# Reading a nanobody's interface with a cyclophilin-like domain

The starting design is a 116-residue nanobody that rests all three of its binding loops on a bacterial cyclophilin-like domain-containing protein.

Target sequence: MPLMPQTTFAQQQTPSNGQERGMNISMLAGDKVVMFHLEDSATTRDFVAMLPLELTLEDYAATEKIGTLPRKLDVSGAAAGSTPVEGDIAYYAPWGNLAIYHKGFEYSPGLVRLGRIESGIETIRKPGAVAVRFEVAKD

Starting nanobody: EVQLVESGGGLVQPGRSLTLSCAASGFSFSDTLMGWYRQAPGKQRELVAAIFESLIYYADSVKGRFTISRDNAKNSIYLQMNSLRPEDTALYYCAAFEVYEVEKYWGQGTQVTVSS

Backbone model:
């Protein structure tokens, strides 16, 4: 691999991602990219703190892809559950997994909404297990 | 195997209180989301309250009146029902959410009747 020229910038950090602005993350799946916008919460900040993160996502219940996290997230202050809609990314607390919805489902207690897909949902809709890498997106 | 045994139902006047109990066995209780459903005559079963650690759900129709609680040492959940109304009349079921979104286990139910 050729070395890319390094550009010297001041260290860029995204402080206060826990406020009303939320946080942007990307998911790399081969040559495909899925972009998410996460709302600001204790749970989303805890999730972002473990990035970058590699997972295998698997189809579940014909509505979502899921992947077990390496540890449970902090759900302090979270709503008790949510009614997922197409494009939601959520965390199911009892099992400790991410759930990324490409189809809605009924109210699910224990399901903590994290945010939404901004682009690339077709990668989530495509049947089959997929190896992915989650990263903090710029800005 | 999985057992869920409800108790505490009965006939009460409007405005009174009842406490329902559910004793569970046959699964890893502390790792399981537990809840209460109810079914009024001619209606579908509806989720009333659910609990897992700090995550607690209440249906809008019961918020502020009902309180769910959990005792992992006794493998039990409870439903404190205050300010009961005739529309709370239903068969109340304890439920365990063993397989996320797919499987629920149910008790036999305990009848709550609110009538003047």
């Amino acid at each position: 691999m050729p070395l890319m020229p390094q550009t010297t910038f001041a260290q860029q950090q995204t402080p206060s991602n826990g406020q009303e602005r939320g946080m942007n993350i990307s998911m790399l799946a081969g040559d495909k990219v899925v972009m998410f916008h996460l709302e600001d919460s204790a749970t989303t900040r805890d999730f972002v703190a473990m990035l970058p993160l590699e997972l295998t996502l698997e189809d579940y219940a014909a509505t979502e892809k899921i992947g077990t996290l390496p540890r449970k997230l902090d759900v302090s202050g979270a709503a008790a559950g949510s009614t997922p809609v197409e494009g939601d990314i959520a965390y199911y607390a009892p099992w400790g997994n991410l759930a990324i919805y490409h189809k809605g489902f009924e109210y699910s207690p224990g399901l903590v909404r994290l945010g939404r897909i901004e682009s690339g949902i077709e990668t989530i809709r495509k049947p089959g297990a997929v190896a992915v890498r989650f990263e903090v997106a710029k800005d | 195997e999985v057992q869920l045994v409800e108790s505490g139902g009965g006939l009460v006047q409007p405005g009174r209180s009842l406490t329902l109990s559910c004793a569970a066995s046959g699964f890893s209780f502390s790792d399981t989301l537990m809840g209460w459903y109810r079914q009024a005559p001619g209606k579908q079963r509806e989720l009333v309250a659910a609990i897992f650690e700090s995550l607690i759900y209440y249906a809008d129709s019961v918020k502020g009146r009902f309180t769910i609680s959990r005792d992992n040492a006794k493998n039990s959940i409870y439903l404190q029902m205050n300010s009961l109304r005739p529309e709370d009349t239903a068969l109340y079921y304890c439920a365990a959410f063993e397989v996320y979104e797919v499987e629920k286990y149910w008790g036999q139910g305990t009848q709550v009747t609110v009538s003047s």

Numbering runs sequentially along each chain, without an antibody scheme. In CDR1, Leu33 lies against the target's Pro94 and Pro109. CDR2 spreads Phe52, Leu55 and Tyr57 over largely nonpolar target loops, while CDR3 sets Tyr100 among the target's Tyr60, Tyr92 and Trp95.

Every structure and binding change here comes from a computer prediction, not a measurement. Each variant is made from the running best and compared with it.

## CDR2 and the neighboring loops

What happens on changing tyrosine 57 to tryptophan, where the nanobody leans on the target's Tyr107? The calculation disfavors it, and the nanobody can no longer be placed reliably. The larger double ring may fit poorly beside that tyrosine.

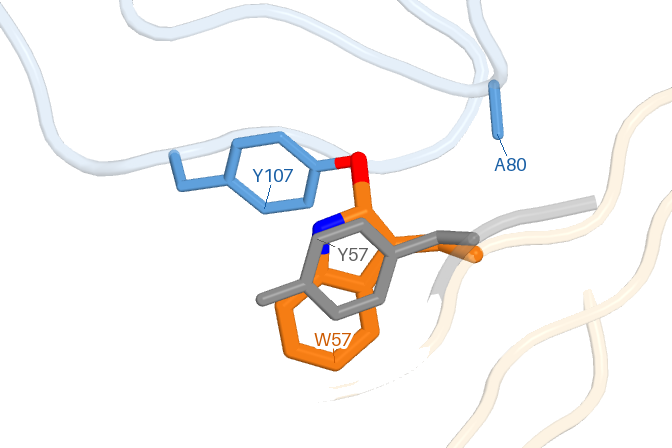
Tyrosine 57 to tryptophan near Ala80 and Tyr107, with the old side chain gray, the new one orange and target residues blue. In every panel, a dashed line is a polar contact in that particular model; the description keeps to bonds found in a majority of the models.

The nanobody's Leu55 nestles among the target's Val75, Ala78, Ala80, Gly110 and Val112, so how does leucine 55 to arginine fare? It is predicted to be harmful. No dependable binding arrangement emerges, plausibly because this nonpolar patch cannot compensate for burying a charge.

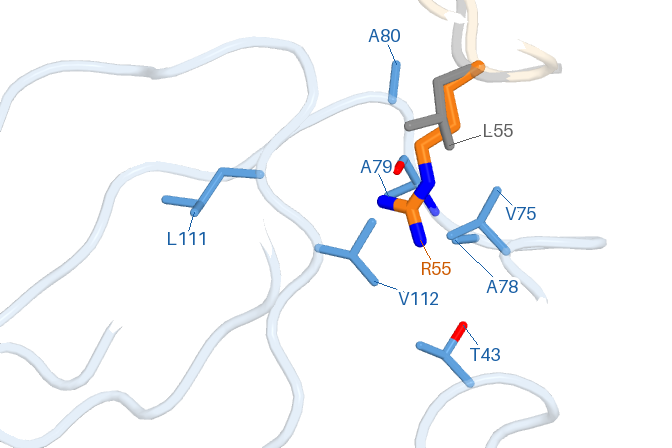
Leucine 55 to arginine, overlaid on the earlier pose near the target's Val75, Ala80 and Val112.

What about aspartate 31 to serine together with glutamate 101 to serine? The aspartate grazes the target's Pro94, while the glutamate meets its Phe105 and sits near its similarly charged Glu64. The pair is disfavored, and the complex becomes uncertain. Any relief from charge repulsion seems insufficient, though neither edit can be blamed alone.

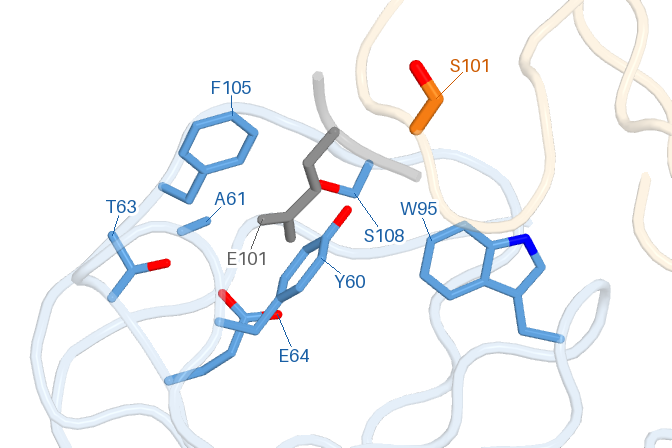
Glutamate 101 to serine, overlaid on the earlier pose near the target's Glu64 and Phe105.

How does phenylalanine 52 to arginine do alongside tyrosine 57 to valine? The first ring covers the target's Ala93 and Pro94, and the second its Tyr107. The calculation disfavors this variant and finds no convincing placement. Losing two aromatic surfaces at once is a likely cause.

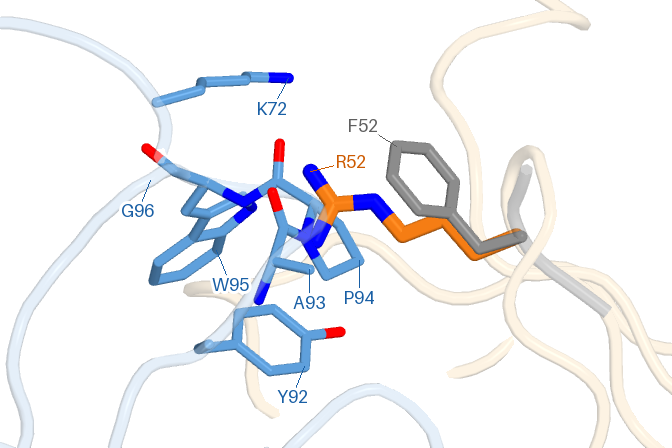
Phenylalanine 52 to arginine, overlaid on the earlier pose near the target's Lys72, Ala93 and Pro94.

And phenylalanine 52 to threonine alone, over the same Ala93 and Pro94? This is predicted to be harmful, leaving the binding geometry unresolved. A small polar side chain probably cannot replace a flat ring lying against proline.

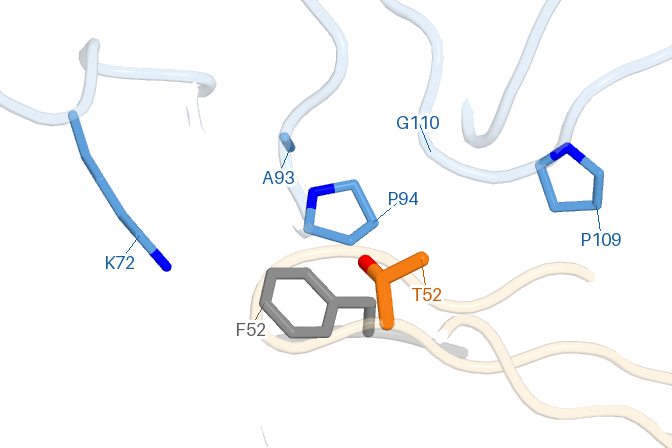
Phenylalanine 52 to threonine beside the target's Ala93 and Pro94.

What comes of isoleucine 56 to leucine, at a position that only brushes the target's Ala80? The edit is predicted to be harmless but no improvement, so the starting design remains the running best. Leucine makes the same glancing contact, as might be expected of a similar side chain at the margin, although the nanobody's Val99 slips off the target's Trp95.

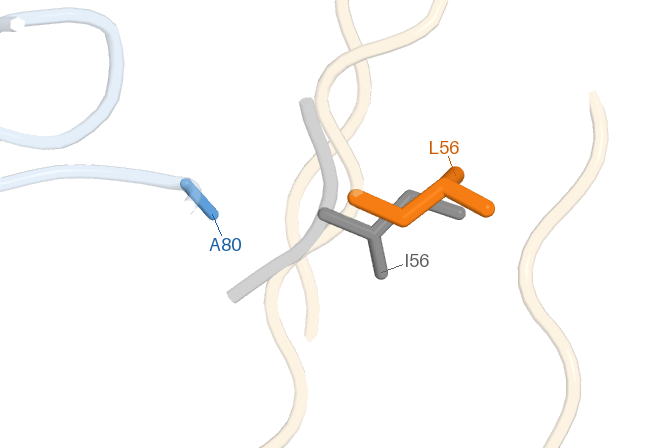
Isoleucine 56 to leucine beside the target's Ala80.

## CDR3 and the surface around the target's Trp95

The nanobody's Glu98 hardly reaches the target's Trp95, so what does glutamate 98 to valine do? The calculation strongly favors it, and it becomes the running best. Valine is just as peripheral, but the nanobody's Glu101 gains a hydrogen bond to the target's Thr63, while Val99 loses its packing against Trp95. These contacts do not readily explain so large a gain. Removing a charge from an acidic loop may help it settle.

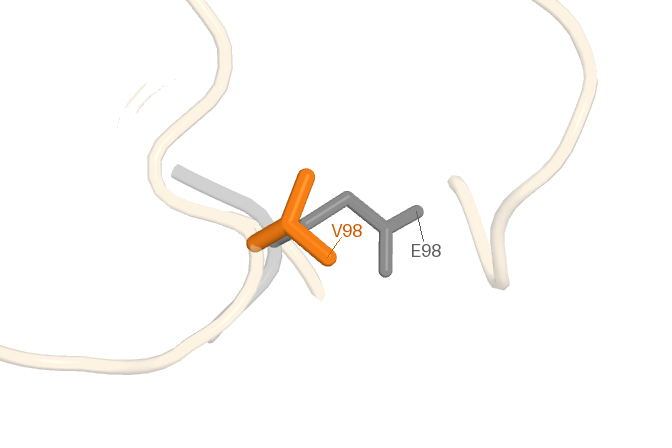
Glutamate 98 to valine, with no target residue close enough to draw.

Next door, what follows from phenylalanine 97 to aspartate, replacing a ring that rests on the target's Pro109? The edit is predicted to be helpful and joins Val98 in the running best. Asp97 only skims the target's Tyr92 and Pro109, and the nanobody's Leu33 stops packing against Pro94. The ring appears dispensable, but the contacts leave the improvement unexplained.

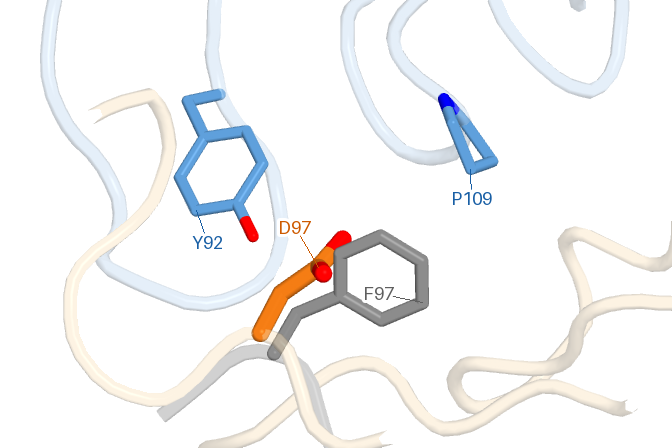
Phenylalanine 97 to aspartate near the target's Tyr92 and Pro109.

How about tyrosine 100 to glycine? In the running best, this residue packs against the target's Tyr92 and Trp95 and makes a backbone hydrogen bond to its Tyr60. The variant is strongly disfavored. Glycine keeps only a faint contact with Trp95, and the nanobody's Glu101 loses hydrogen bonds to the target's Thr63 and Tyr101. Gains elsewhere, including a hydrogen bond from Asp97 to the target's Tyr92, apparently cannot make up for the missing ring.

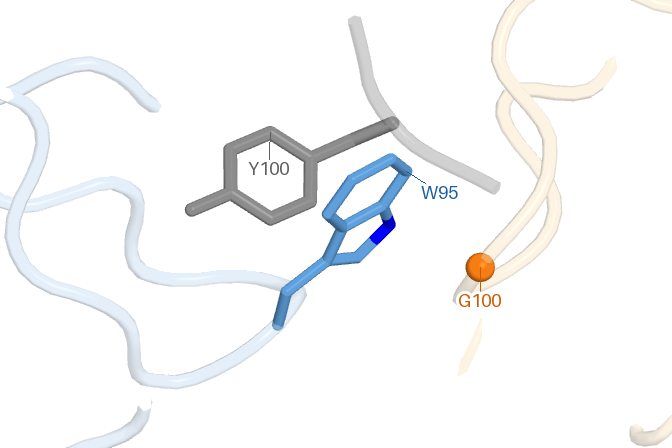
Tyrosine 100 to glycine near the target's Trp95, with the earlier nanobody overlaid on the new pose.

What of phenylalanine 52 to leucine, back at the target's Ala93 and Pro94? It is predicted to be very harmful, and no trustworthy complex results. Taken with threonine, this suggests that the site needs a broad aromatic face as well as hydrophobicity.

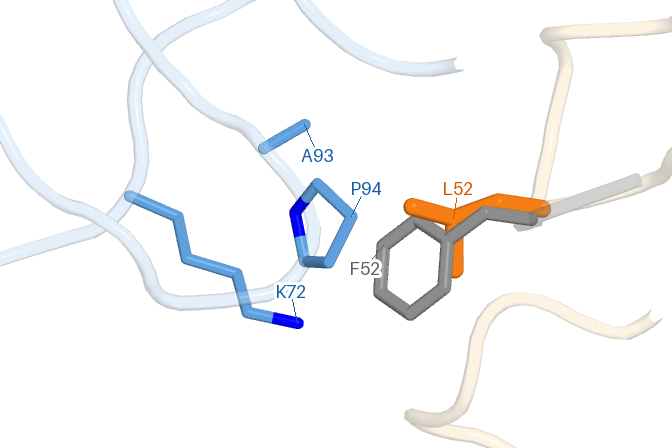
Phenylalanine 52 to leucine near the target's Lys72, Ala93 and Pro94.

What if aspartate 97 to threonine accompanies tyrosine 100 to glycine? The aspartate lightly touches the target's Tyr92 and Pro109, while the tyrosine engages its Tyr60, Tyr92 and Trp95. The calculation heavily disfavors the pair and cannot settle on a placement. Glycine was already costly alone, so threonine's own effect is unclear.

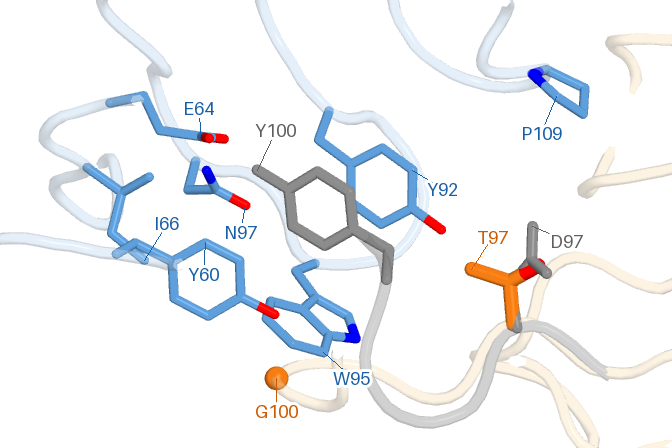
Aspartate 97 to threonine and tyrosine 100 to glycine, overlaid on the earlier pose near the target's Tyr60, Tyr92 and Trp95.

## The target's Val75 patch and aromatic cluster

Where the nanobody just reaches the target's Val75, how does serine 54 to arginine turn out? It is strongly disfavored, even though arginine forms a salt bridge with the target's Asp74 and a hydrogen bond to its Ser76. Those bonds may not repay the cost of pinning down a flexible side chain and stripping away its water.

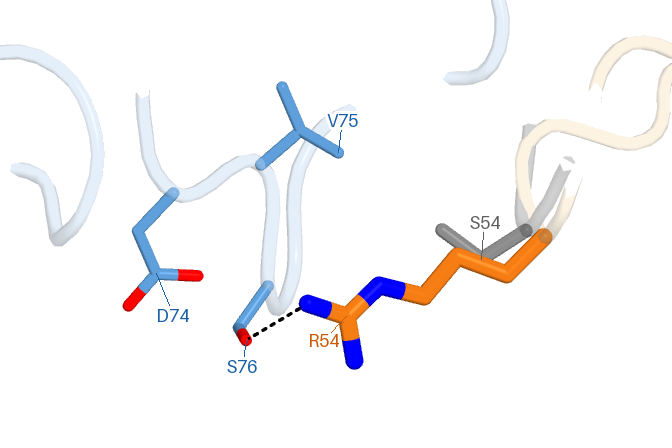
Serine 54 to arginine beside the target's Asp74, Val75 and Ser76.

What does leucine 55 to tyrosine do amid the target's Val75, Ala80, Gly110 and Val112? The predicted harm is large, and the nanobody's position becomes doubtful. Tyrosine's hydroxyl, perhaps along with its length, may be unwelcome in this nonpolar hollow.

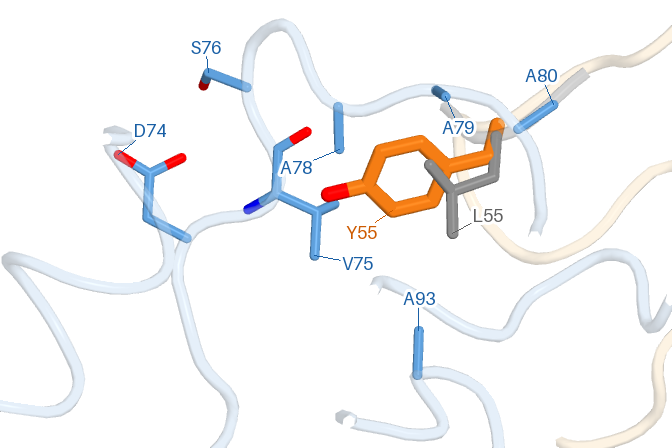
Leucine 55 to tyrosine, overlaid on the earlier pose near the target's Val75, Ala78 and Ala80.

How do serine 54 to isoleucine and tyrosine 100 to phenylalanine fare together? The serine grazes the target's Val75, and the tyrosine meets its Tyr60, Tyr92 and Trp95. The calculation favors the pair, and both edits enter the running best. Ile54 now packs against Val75. Phe100 keeps the backbone bond and both aromatic contacts, adding the target's Ser108 and Leu111. Better nonpolar packing is a plausible reason, but the credit cannot be divided.

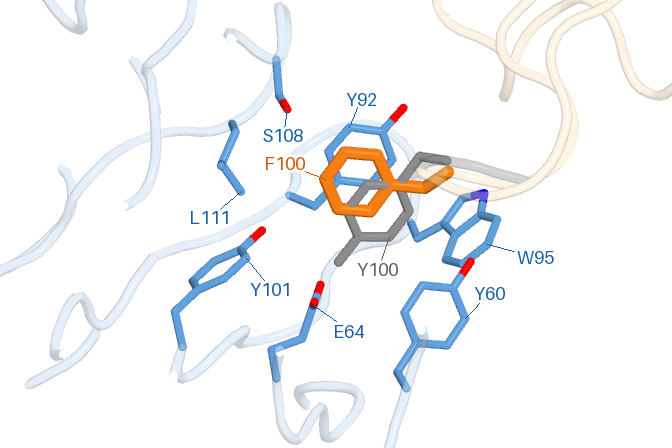
Tyrosine 100 to phenylalanine among the target's Tyr60, Tyr92, Trp95, Ser108 and Leu111.

With Ile54 beside it, what does leucine 55 to tyrosine do now? The leucine here contacts the target's Val75, Ala80 and Gly110. Again the edit is predicted to be very harmful, with no reliable placement, suggesting that the mismatch persists whichever neighbor is present.

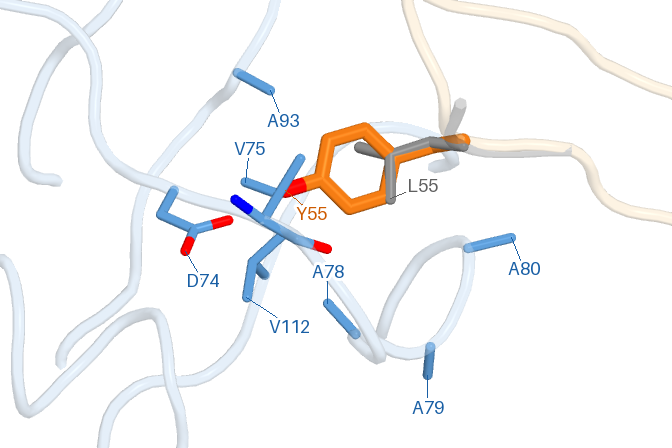
Leucine 55 to tyrosine, overlaid on the earlier pose near the target's Val75, Ala80 and Val112.

What about leucine 55 to phenylalanine at that same patch, paired with phenylalanine 100 to glycine at the target's Tyr92 and Trp95? The calculation strongly disfavors the combination. Phe55 keeps leucine's contacts and adds the target's Ala93 and Val112, but Gly100 scarcely reaches Trp95, and the nanobody's Glu101 loses its hold on the target's Tyr101 and Phe105. Given its earlier result, glycine is the likelier culprit, leaving Phe55's value open.

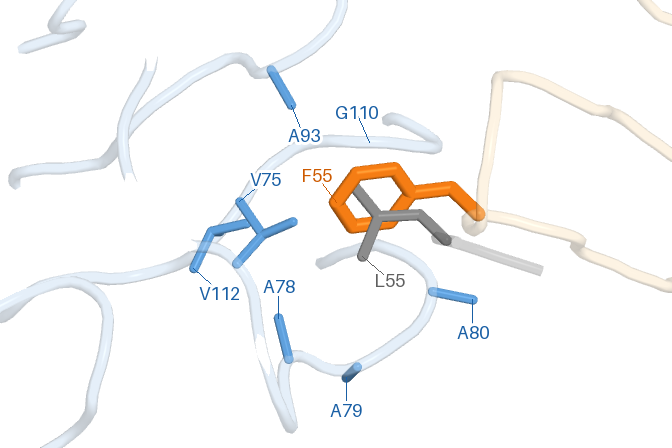
Leucine 55 to phenylalanine among the target's Val75, Ala80, Ala93, Gly110 and Val112.

## The whole interface

The best design overall carries serine 54 to isoleucine, phenylalanine 97 to aspartate, glutamate 98 to valine and tyrosine 100 to phenylalanine. It is strongly favored over the start, and its interface is predicted with confidence.

Final nanobody: EVQLVESGGGLVQPGRSLTLSCAASGFSFSDTLMGWYRQAPGKQRELVAAIFEILIYYADSVKGRFTISRDNAKNSIYLQMNSLRPEDTALYYCAADVVFEVEKYWGQGTQVTVSS

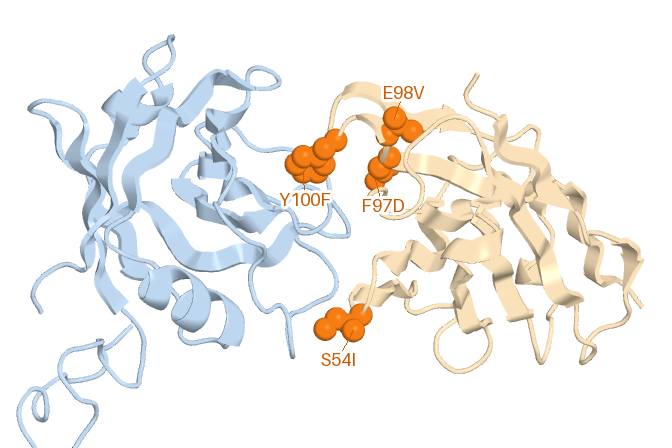
The final complex, with the target pale blue, the nanobody pale orange and side chains that differ from the start as orange spheres.

The predictions favor a binder built around aromatic and nonpolar contacts. It has a ring at position 100 against the target's Tyr92 and Trp95, phenylalanine at 52 over Ala93 and Pro94, leucine at 55 in the Val75 patch, and tyrosine at 57 against Tyr107. The nanobody's Leu33, Leu47 and Ala50 add packing around the target's Pro109.

At the margins, the calculation prefers the nanobody's Val98 and Asp97, for reasons the contacts leave unclear, and Ile54 when paired with Phe100. It argues against glycine at 100, nonaromatic replacements at 52, arginine or tyrosine at 55, and tryptophan at 57. Arginine at 54 is also one to avoid, a reminder that a new salt bridge need not improve predicted binding.